Our target is a DUF5655 domain-containing protein from Bacteroidota, possibly just one domain of it. Its binding site combines a hydrophobic patch, built from loops and a helix, with strands bearing polar and charged side chains.

Here is the target: MDRTAEILHRFEASWSETELHYKDLLDNYPGWERTRPVLKFIEELRAAGWGKYFRLGTSIHRLIISRSVNFGLRADQKYVMIEAYDNQFEVTLRDGYKSYRKYRVDNLYDERVMKLLETLKGTLVD

And here is the starting minibinder, 65 residues long: MTRLERVEQLAKSGIFSSKDDQDQADIFDLANKVSPEDKATVEQMIEDGATGKELVKFLIKVLNR

Folding the sequences together gives this model.
């Protein structure tokens, strides 16, 4: 299998797995309704062609968006983390445990969030 | 090395060979956001050999309290 095709396959699989994770959370665990907009955001980004740029992952209820091909992240690898609260989202650009930018937004399509994704898209896939 | 110590090392490295290891490392960090009683439960589950999936399910229930 050609390496580009393998990477795209792993990215596509990660989006599907992440969607299933949030569907399970919403269907089977009370009190997680606040994450429904995160699932909708993922579905809409995928439909808009963003699935080829990123690997998705989850940390319990938090969404992780990265350029990582493998499970996990290197300490020097940047990623975006999204955490839903009752009436807002916390969106951070991170490098290991360090946060470089942190926004509290009421809409995931906030210009600052979309700029973080464009920044991340410009980083190395590895 | 205890199982708990191994999970702490995985969380520091951020490099995982399996989904189970990733889940355990992620859960270790998030356990600091729950009650002391629930944190102790997570730590005991780790030492008892709970899978990452079992730990995720437990945290999903207690994080929303």
């Amino acid at each position: 299998m050609d390496r580009t095709a393998e990477i795209l396959h792993r990215f596509e699989a990660s989006w599907s797995e992440t969607e299933l994770h949030y569907k399970d959370l919403l269907d089977n665990y009370p009190g997680w309704e606040r994450t429904r907009p995160v699932l909708k955001f993922i579905e809409e980004l995928r439909a808009a062609g963003w699935g080829k740029y990123f690997r998705l992952g989850t940390s319990i209820h938090r969404l992780i968006i990265s350029r990582s091909v493998n499970f996990g992240l290197r300490a020097d690898q940047k990623y975006v983390m999204i955490e839903a609260y009752d009436n807002q989202f916390e969106v951070t650009l991170r490098d290991g445990y360090k946060s470089y930018r942190k926004y509290r937004v009421d809409n995931l399509y906030d210009e600052r969030v979309m700029k973080l994704l464009e920044t991340l898209k410009g980083t190395l896939v590895d | 090395m205890t199982r708990l110590e191994r999970v702490e090392q995985l969380a520091k490295s951020g490099i995982f060979s399996s989904k189970d290891d990733q889940d355990q490392a992620d859960i270790f960090d998030l356990a600091n956001k729950v009650s002391p009683e629930d944190k102790a439960t997570v730590e005991q589950m780790i030492e008892d050999g709970a899978t990452g999936k079992e730990l995720v399910k437990f945290l999903i229930k207690v994080l929303n309290r």

Two binder helices form most of the interface. From the second, D26, I27 and L30 rest against the target's stretch from S59 to R62, while the fourth covers target L25, Y29 and W32. Both chains begin with an I60, so watch whose is whose.

Every structure is predicted, and the binding changes are computed, not measured. Each round makes one mutation in the best binder so far, which I'll call the template.

We begin with I to F at position 27, which is predicted to be neutral for binding. In the second helix, isoleucine lies against target I60, whereas phenylalanine only grazes it. The larger side chain seems to add no useful packing, and the template keeps isoleucine.

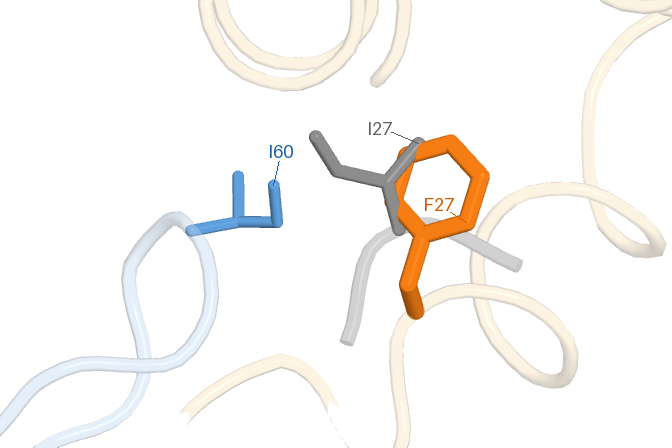
Here is I to F at position 27, with the old side chain in gray, the new one in orange and target I60 in blue. Each close-up shows one of several predicted models, with close polar atoms joined by dashes; the discussion ignores those that don't recur across predictions.

The call for K to N at position 19: predicted binding is down. This lysine, also in the second helix, only brushes target T58, yet with asparagine the binder cannot be placed reliably. So faint a contact doesn't explain the loss. Lysine stays.

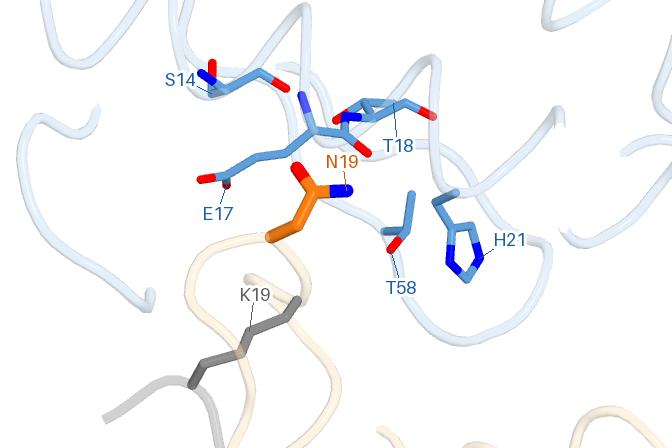
K to N at position 19 is overlaid on the earlier pose, near target S14, E17, T18, H21 and T58.

With K to R at position 33, the binder is expected to outbind the template. Lysine here in the second helix sits near another positive charge, target R62. Arginine has the same neighbour but also forms a salt bridge with target E83, probably helped by its longer reach. We carry it forward.

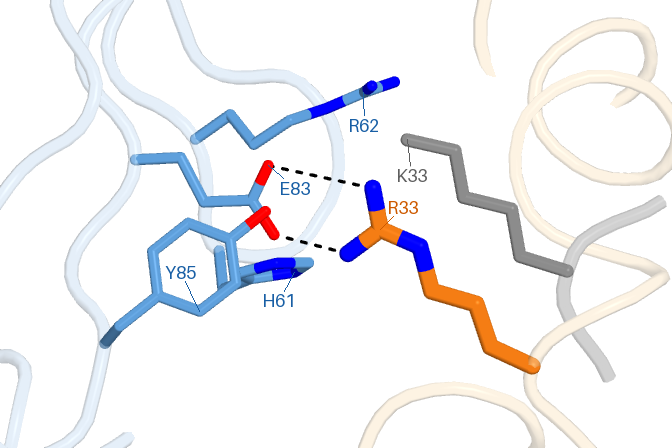
K to R at position 33 appears with target H61, R62, E83 and Y85.

Applied to this new template, I to F at position 60 is predicted to benefit binding. In the fourth helix, isoleucine contacts target L25, Y29 and W32. Phenylalanine keeps the first two and the backbone hydrogen bond to W32, trading the W32 packing for target H21 and I60. The ring plausibly spans this hydrophobic patch better. Binder K19 also gains a hydrogen bond to target T58, and the mutation is kept.

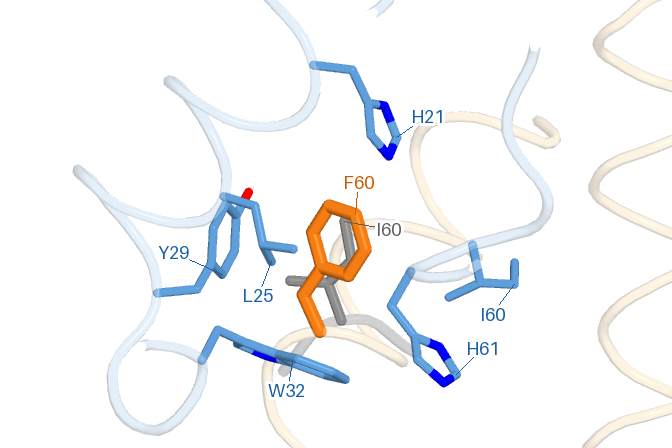
I to F at position 60 is shown among target H21, L25, Y29, W32, I60 and H61.

For K to S at position 61, next door, computed binding is down. Lysine's long chain lies against the target's aromatic Y29, while serine hardly reaches it. That lost packing is the likely cost, so we keep lysine.

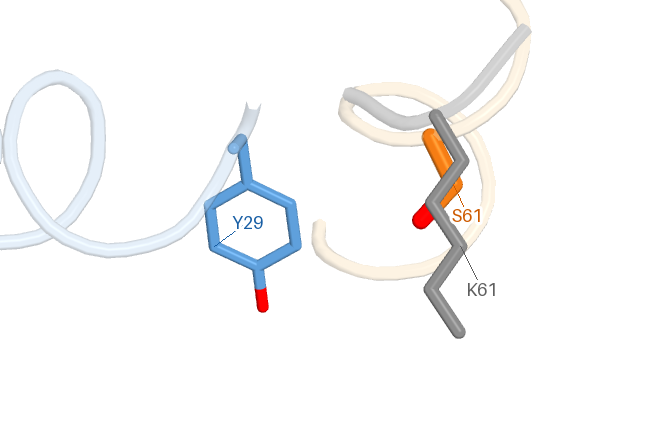
K to S at position 61 is drawn beside target Y29.

With F to Y at position 16, the binder is expected to track the template closely. This loop residue skims target F71 and G72, and tyrosine adds only a glancing contact with L73. Its hydroxyl finds no steady partner, and phenylalanine remains.

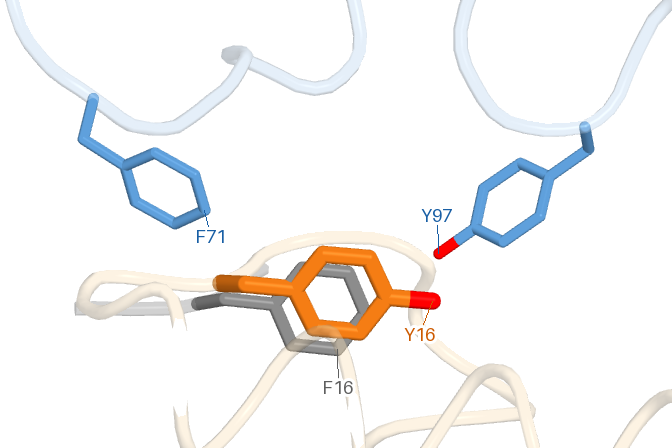
F to Y at position 16 appears with target F71 and Y97.

In the next round, L to K at position 30 is predicted to be severely detrimental. Leucine, in the second helix, nestles against target I60 and R62. Lysine yields no dependable pose, so we can only infer that a positive charge is ill suited between a hydrophobic residue and an arginine. Leucine stays.

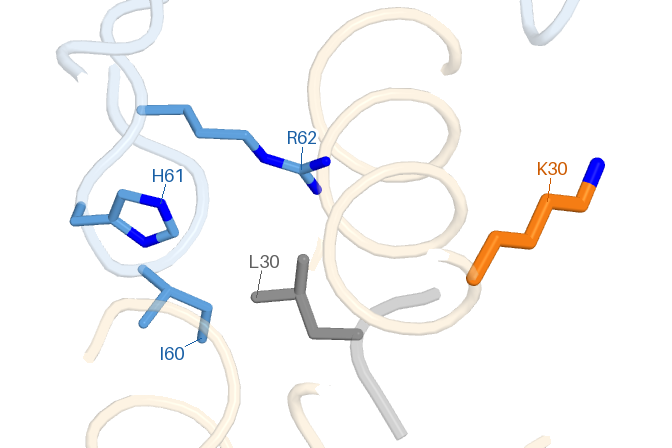
L to K at position 30 is overlaid on the earlier pose, with target I60, H61 and R62.

The call for L to M at position 59: predicted binding is up. Leucine, in the fourth helix, presses on target I60, while methionine lightly touches both I60 and W32. Elsewhere, binder Q22 gains a hydrogen bond to the backbone of target T58. The local contacts don't explain the gain, though a flexible side chain may let the binder settle better. Methionine joins the template.

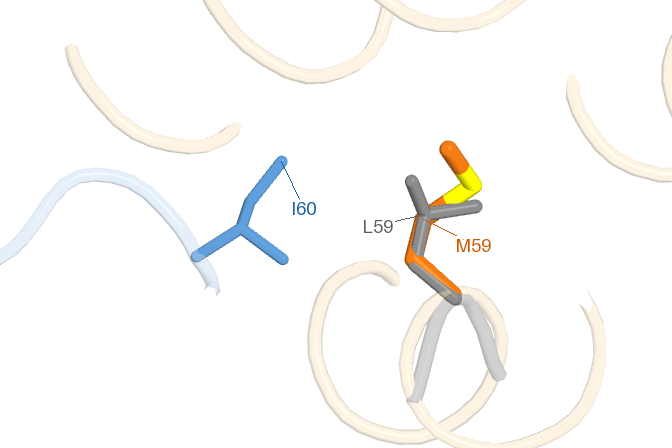
L to M at position 59 is drawn beside target I60.

With F to H at position 60, the binder is expected to fall far short of the template. Phenylalanine contacts target H21, L25, Y29 and I60, but with histidine the binder's placement becomes uncertain. A smaller, polar ring is presumably a poor match for this greasy surface. We keep phenylalanine.

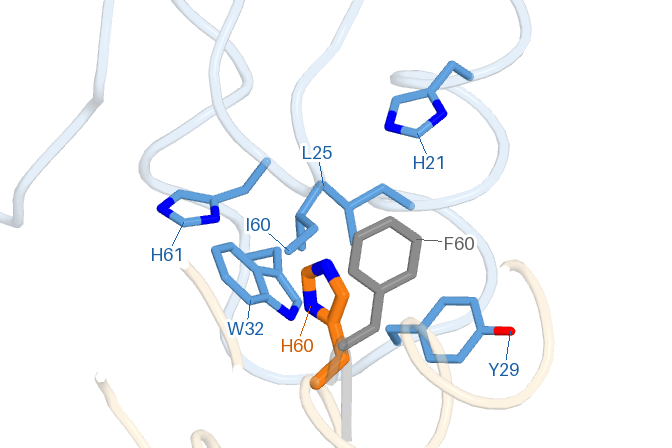
F to H at position 60 is overlaid on the earlier pose, among target H21, L25, Y29, W32, I60 and H61.

Back in the second helix, I to A at position 27 is predicted to help binding. Alanine gives up most of the contact with target I60, but binder M59 now packs against that residue, while binder F60 leaves target H21. Since phenylalanine here was neutral, bulk seems dispensable, and removing it may let the neighbours rearrange. Alanine goes forward.

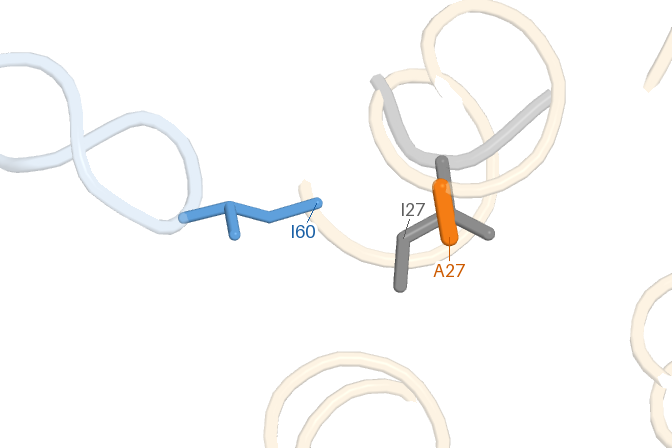
I to A at position 27 appears next to target I60.

For R to E at position 33, modelled binding is down. Reversing the charge removes the repulsion from target R62, but also the salt bridge to target E83, and glutamate makes no lasting contact of its own. Pairing with E83 apparently matters more, so arginine stays.

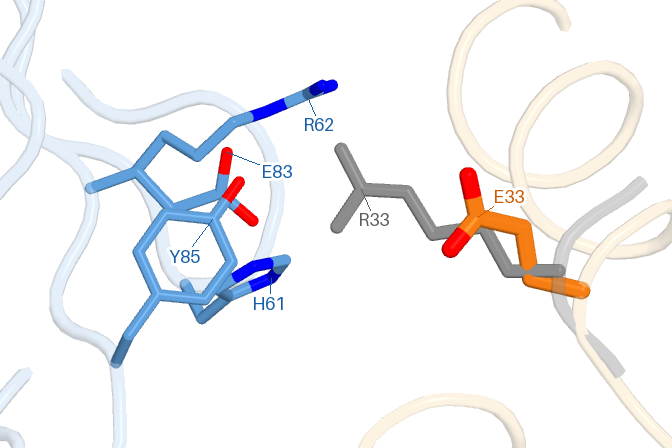
R to E at position 33 is shown with target H61, R62, E83 and Y85.

With F to T at position 16, the binder is expected to roughly match the template. Phenylalanine now skims target F71, G72 and L73, and threonine still brushes the first two. As with tyrosine, little seems to depend on this side chain. The template is unchanged.

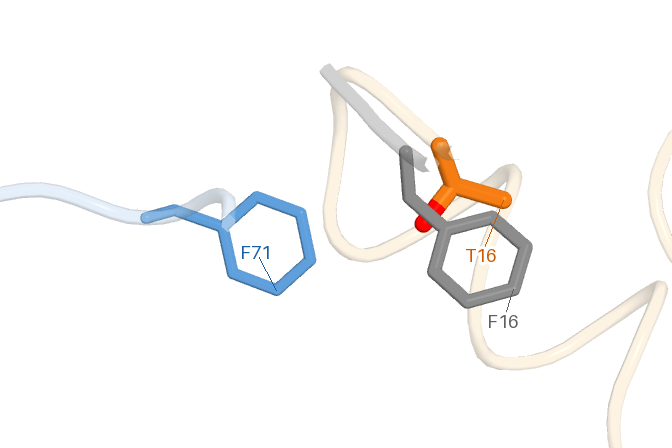
F to T at position 16 is drawn beside target F71.

Applied to the second helix, D to L at position 26 is predicted to harm binding greatly. Aspartate hydrogen-bonds to target S59 and lies against S59 and I60. Leucine keeps only the S59 packing, and binder K19 loses its hydrogen bonds to target T58. New packing by binder F16, F60 and L63 apparently cannot replace those polar links. We keep aspartate.

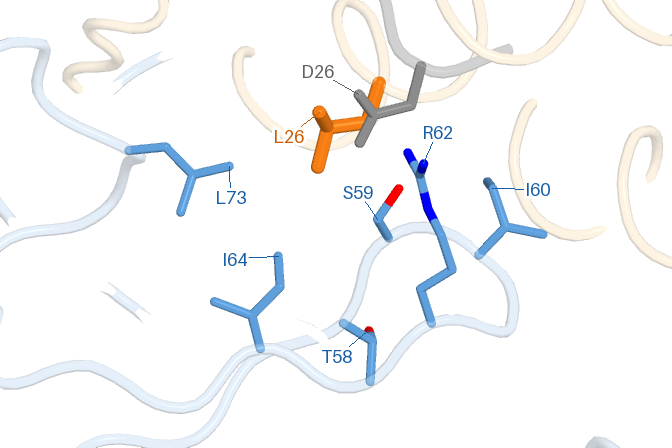
D to L at position 26 appears among target T58, S59, I60, R62, I64 and L73.

The call for K to T at position 19: predicted binding is sharply down. In this template, lysine hydrogen-bonds to the backbone and side chain of target T58 and leans on target F71. Threonine holds no steady contact, and the binder shifts. Like asparagine, it probably lacks the reach or the charged tip. Lysine stays.

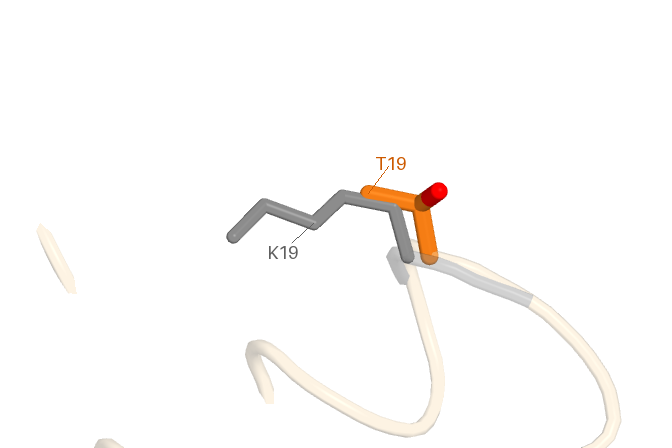
K to T at position 19 is shown with the old binder overlaid on the new pose.

With F to L at position 60, the binder is expected to stay level with the template. Leucine preserves the packing against target L25, Y29 and I60 and the backbone hydrogen bond to W32. It adds W32 packing, while binder K19 loses its bond to the side chain of target T58. Hydrophobic shape seems to count for more than aromaticity. Phenylalanine remains.

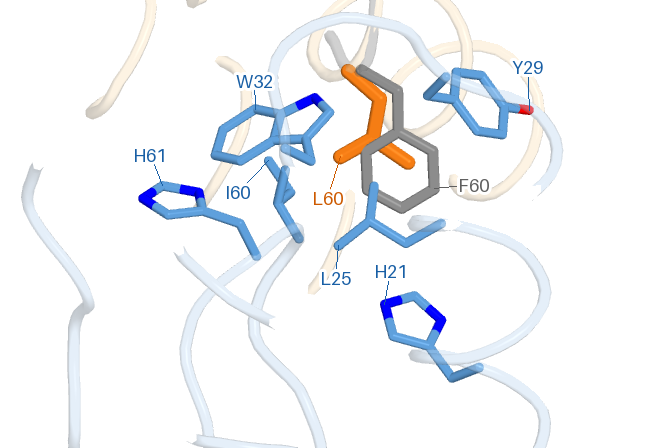
F to L at position 60 is drawn among target H21, L25, Y29, W32, I60 and H61.

Next door, M to W at position 59 is predicted to be highly detrimental. Both side chains rest on target I60, and binder F60 even gains packing with target W32, so the contacts don't account for the drop. The large, rigid ring may fit poorly where methionine can adapt. We keep methionine.

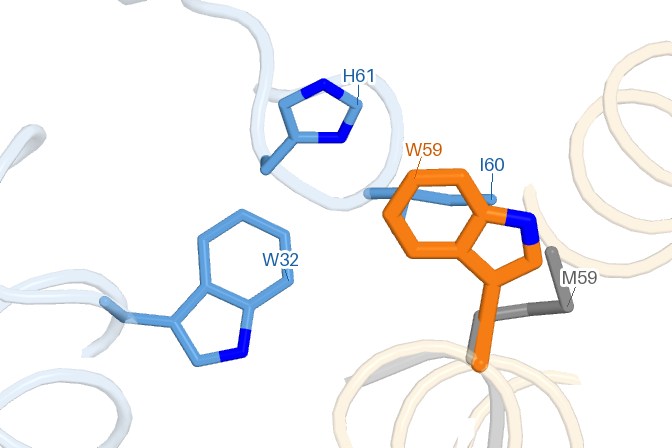
M to W at position 59 appears with target W32, I60 and H61.

For D to E at position 26, computed binding is down. Glutamate retains the hydrogen bond to target S59 and adds a salt bridge to target R62. But it leaves target I60, and binder K19 loses its bond to the backbone of target T58. Leucine shared both losses, suggesting that aspartate's compact polar shape helps hold this region in place. Aspartate stays.

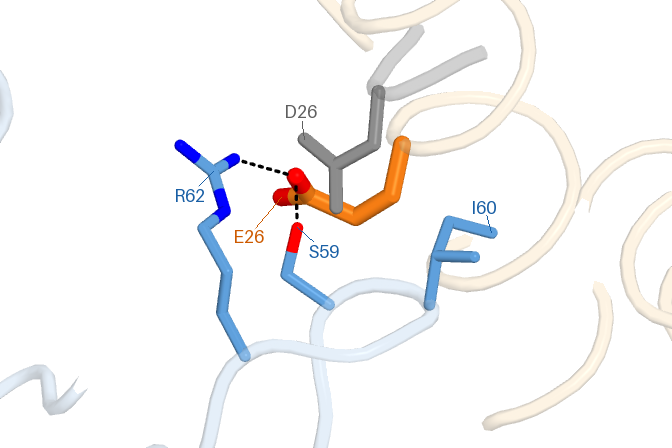
D to E at position 26 is shown beside target S59, I60 and R62.

With D to P at position 23, the binder is expected to underperform the template. Aspartate has no stable target contact, and proline merely grazes target I60. Binder L30 and F60 gain some packing, but K19 loses its hydrogen bonds to target T58. Proline, lacking a backbone NH, may distort the second helix. The mutation is dropped.

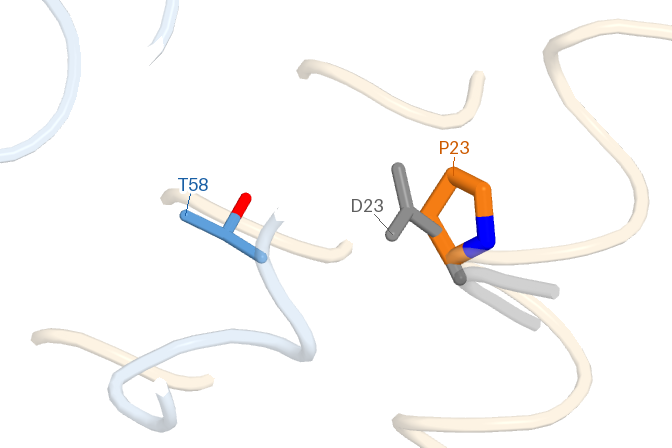
D to P at position 23 is drawn near target T58.

In the fourth helix, K to T at position 57 is predicted to be neutral. Lysine just brushes target Y29, and threonine sits more firmly against it. That may add little because binder F60 and K61 already cover the ring. The template stands.

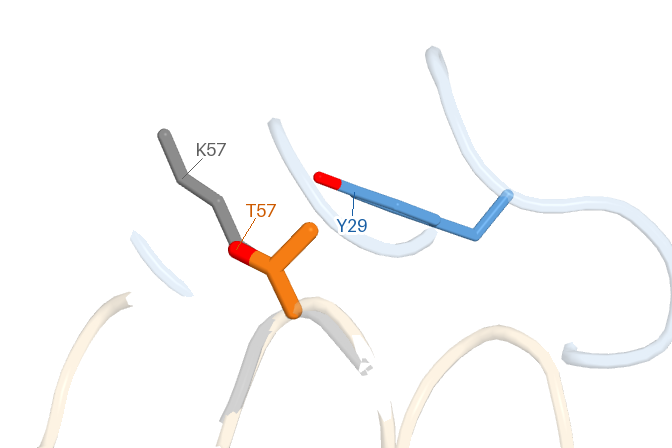
K to T at position 57 appears beside target Y29.

So the best design carries K to R at position 33, I to F at position 60, L to M at position 59 and I to A at position 27. It is predicted to bind far better than the start, with a confidently modelled interface.

Here is its sequence: MTRLERVEQLAKSGIFSSKDDQDQADAFDLANRVSPEDKATVEQMIEDGATGKELVKFMFKVLNR

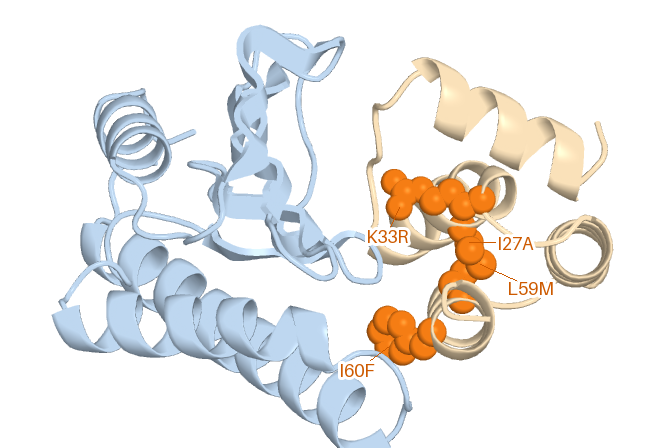
The whole complex shows the target in pale blue and the binder in pale orange, with the mutated side chains as orange spheres.

What does this target want from a binder? Along the second helix, the predictions favor precise polar contacts: lysine at 19 for target T58 and F71, aspartate at 26 for target S59, and arginine at 33 for target E83. Between them, they prefer a small alanine at 27 and a hydrophobic leucine at 30.

On the fourth helix, they favor flexible methionine at 59, phenylalanine or leucine at 60 for target L25, Y29 and I60, and lysine's long chain at 61. Binder L63 and N64 also contact target W32, with N64 hydrogen-bonding to target G31 and R34, though neither position is varied here. Binder positions 16 and 57 tolerate the mutations tried.

The predictions argue against shortening the binder's lysines at 19 and 61, and against proline at 23, leucine or glutamate at 26, a positive charge at 30, a negative one at 33, a bulky ring at 59 and a polar ring at 60.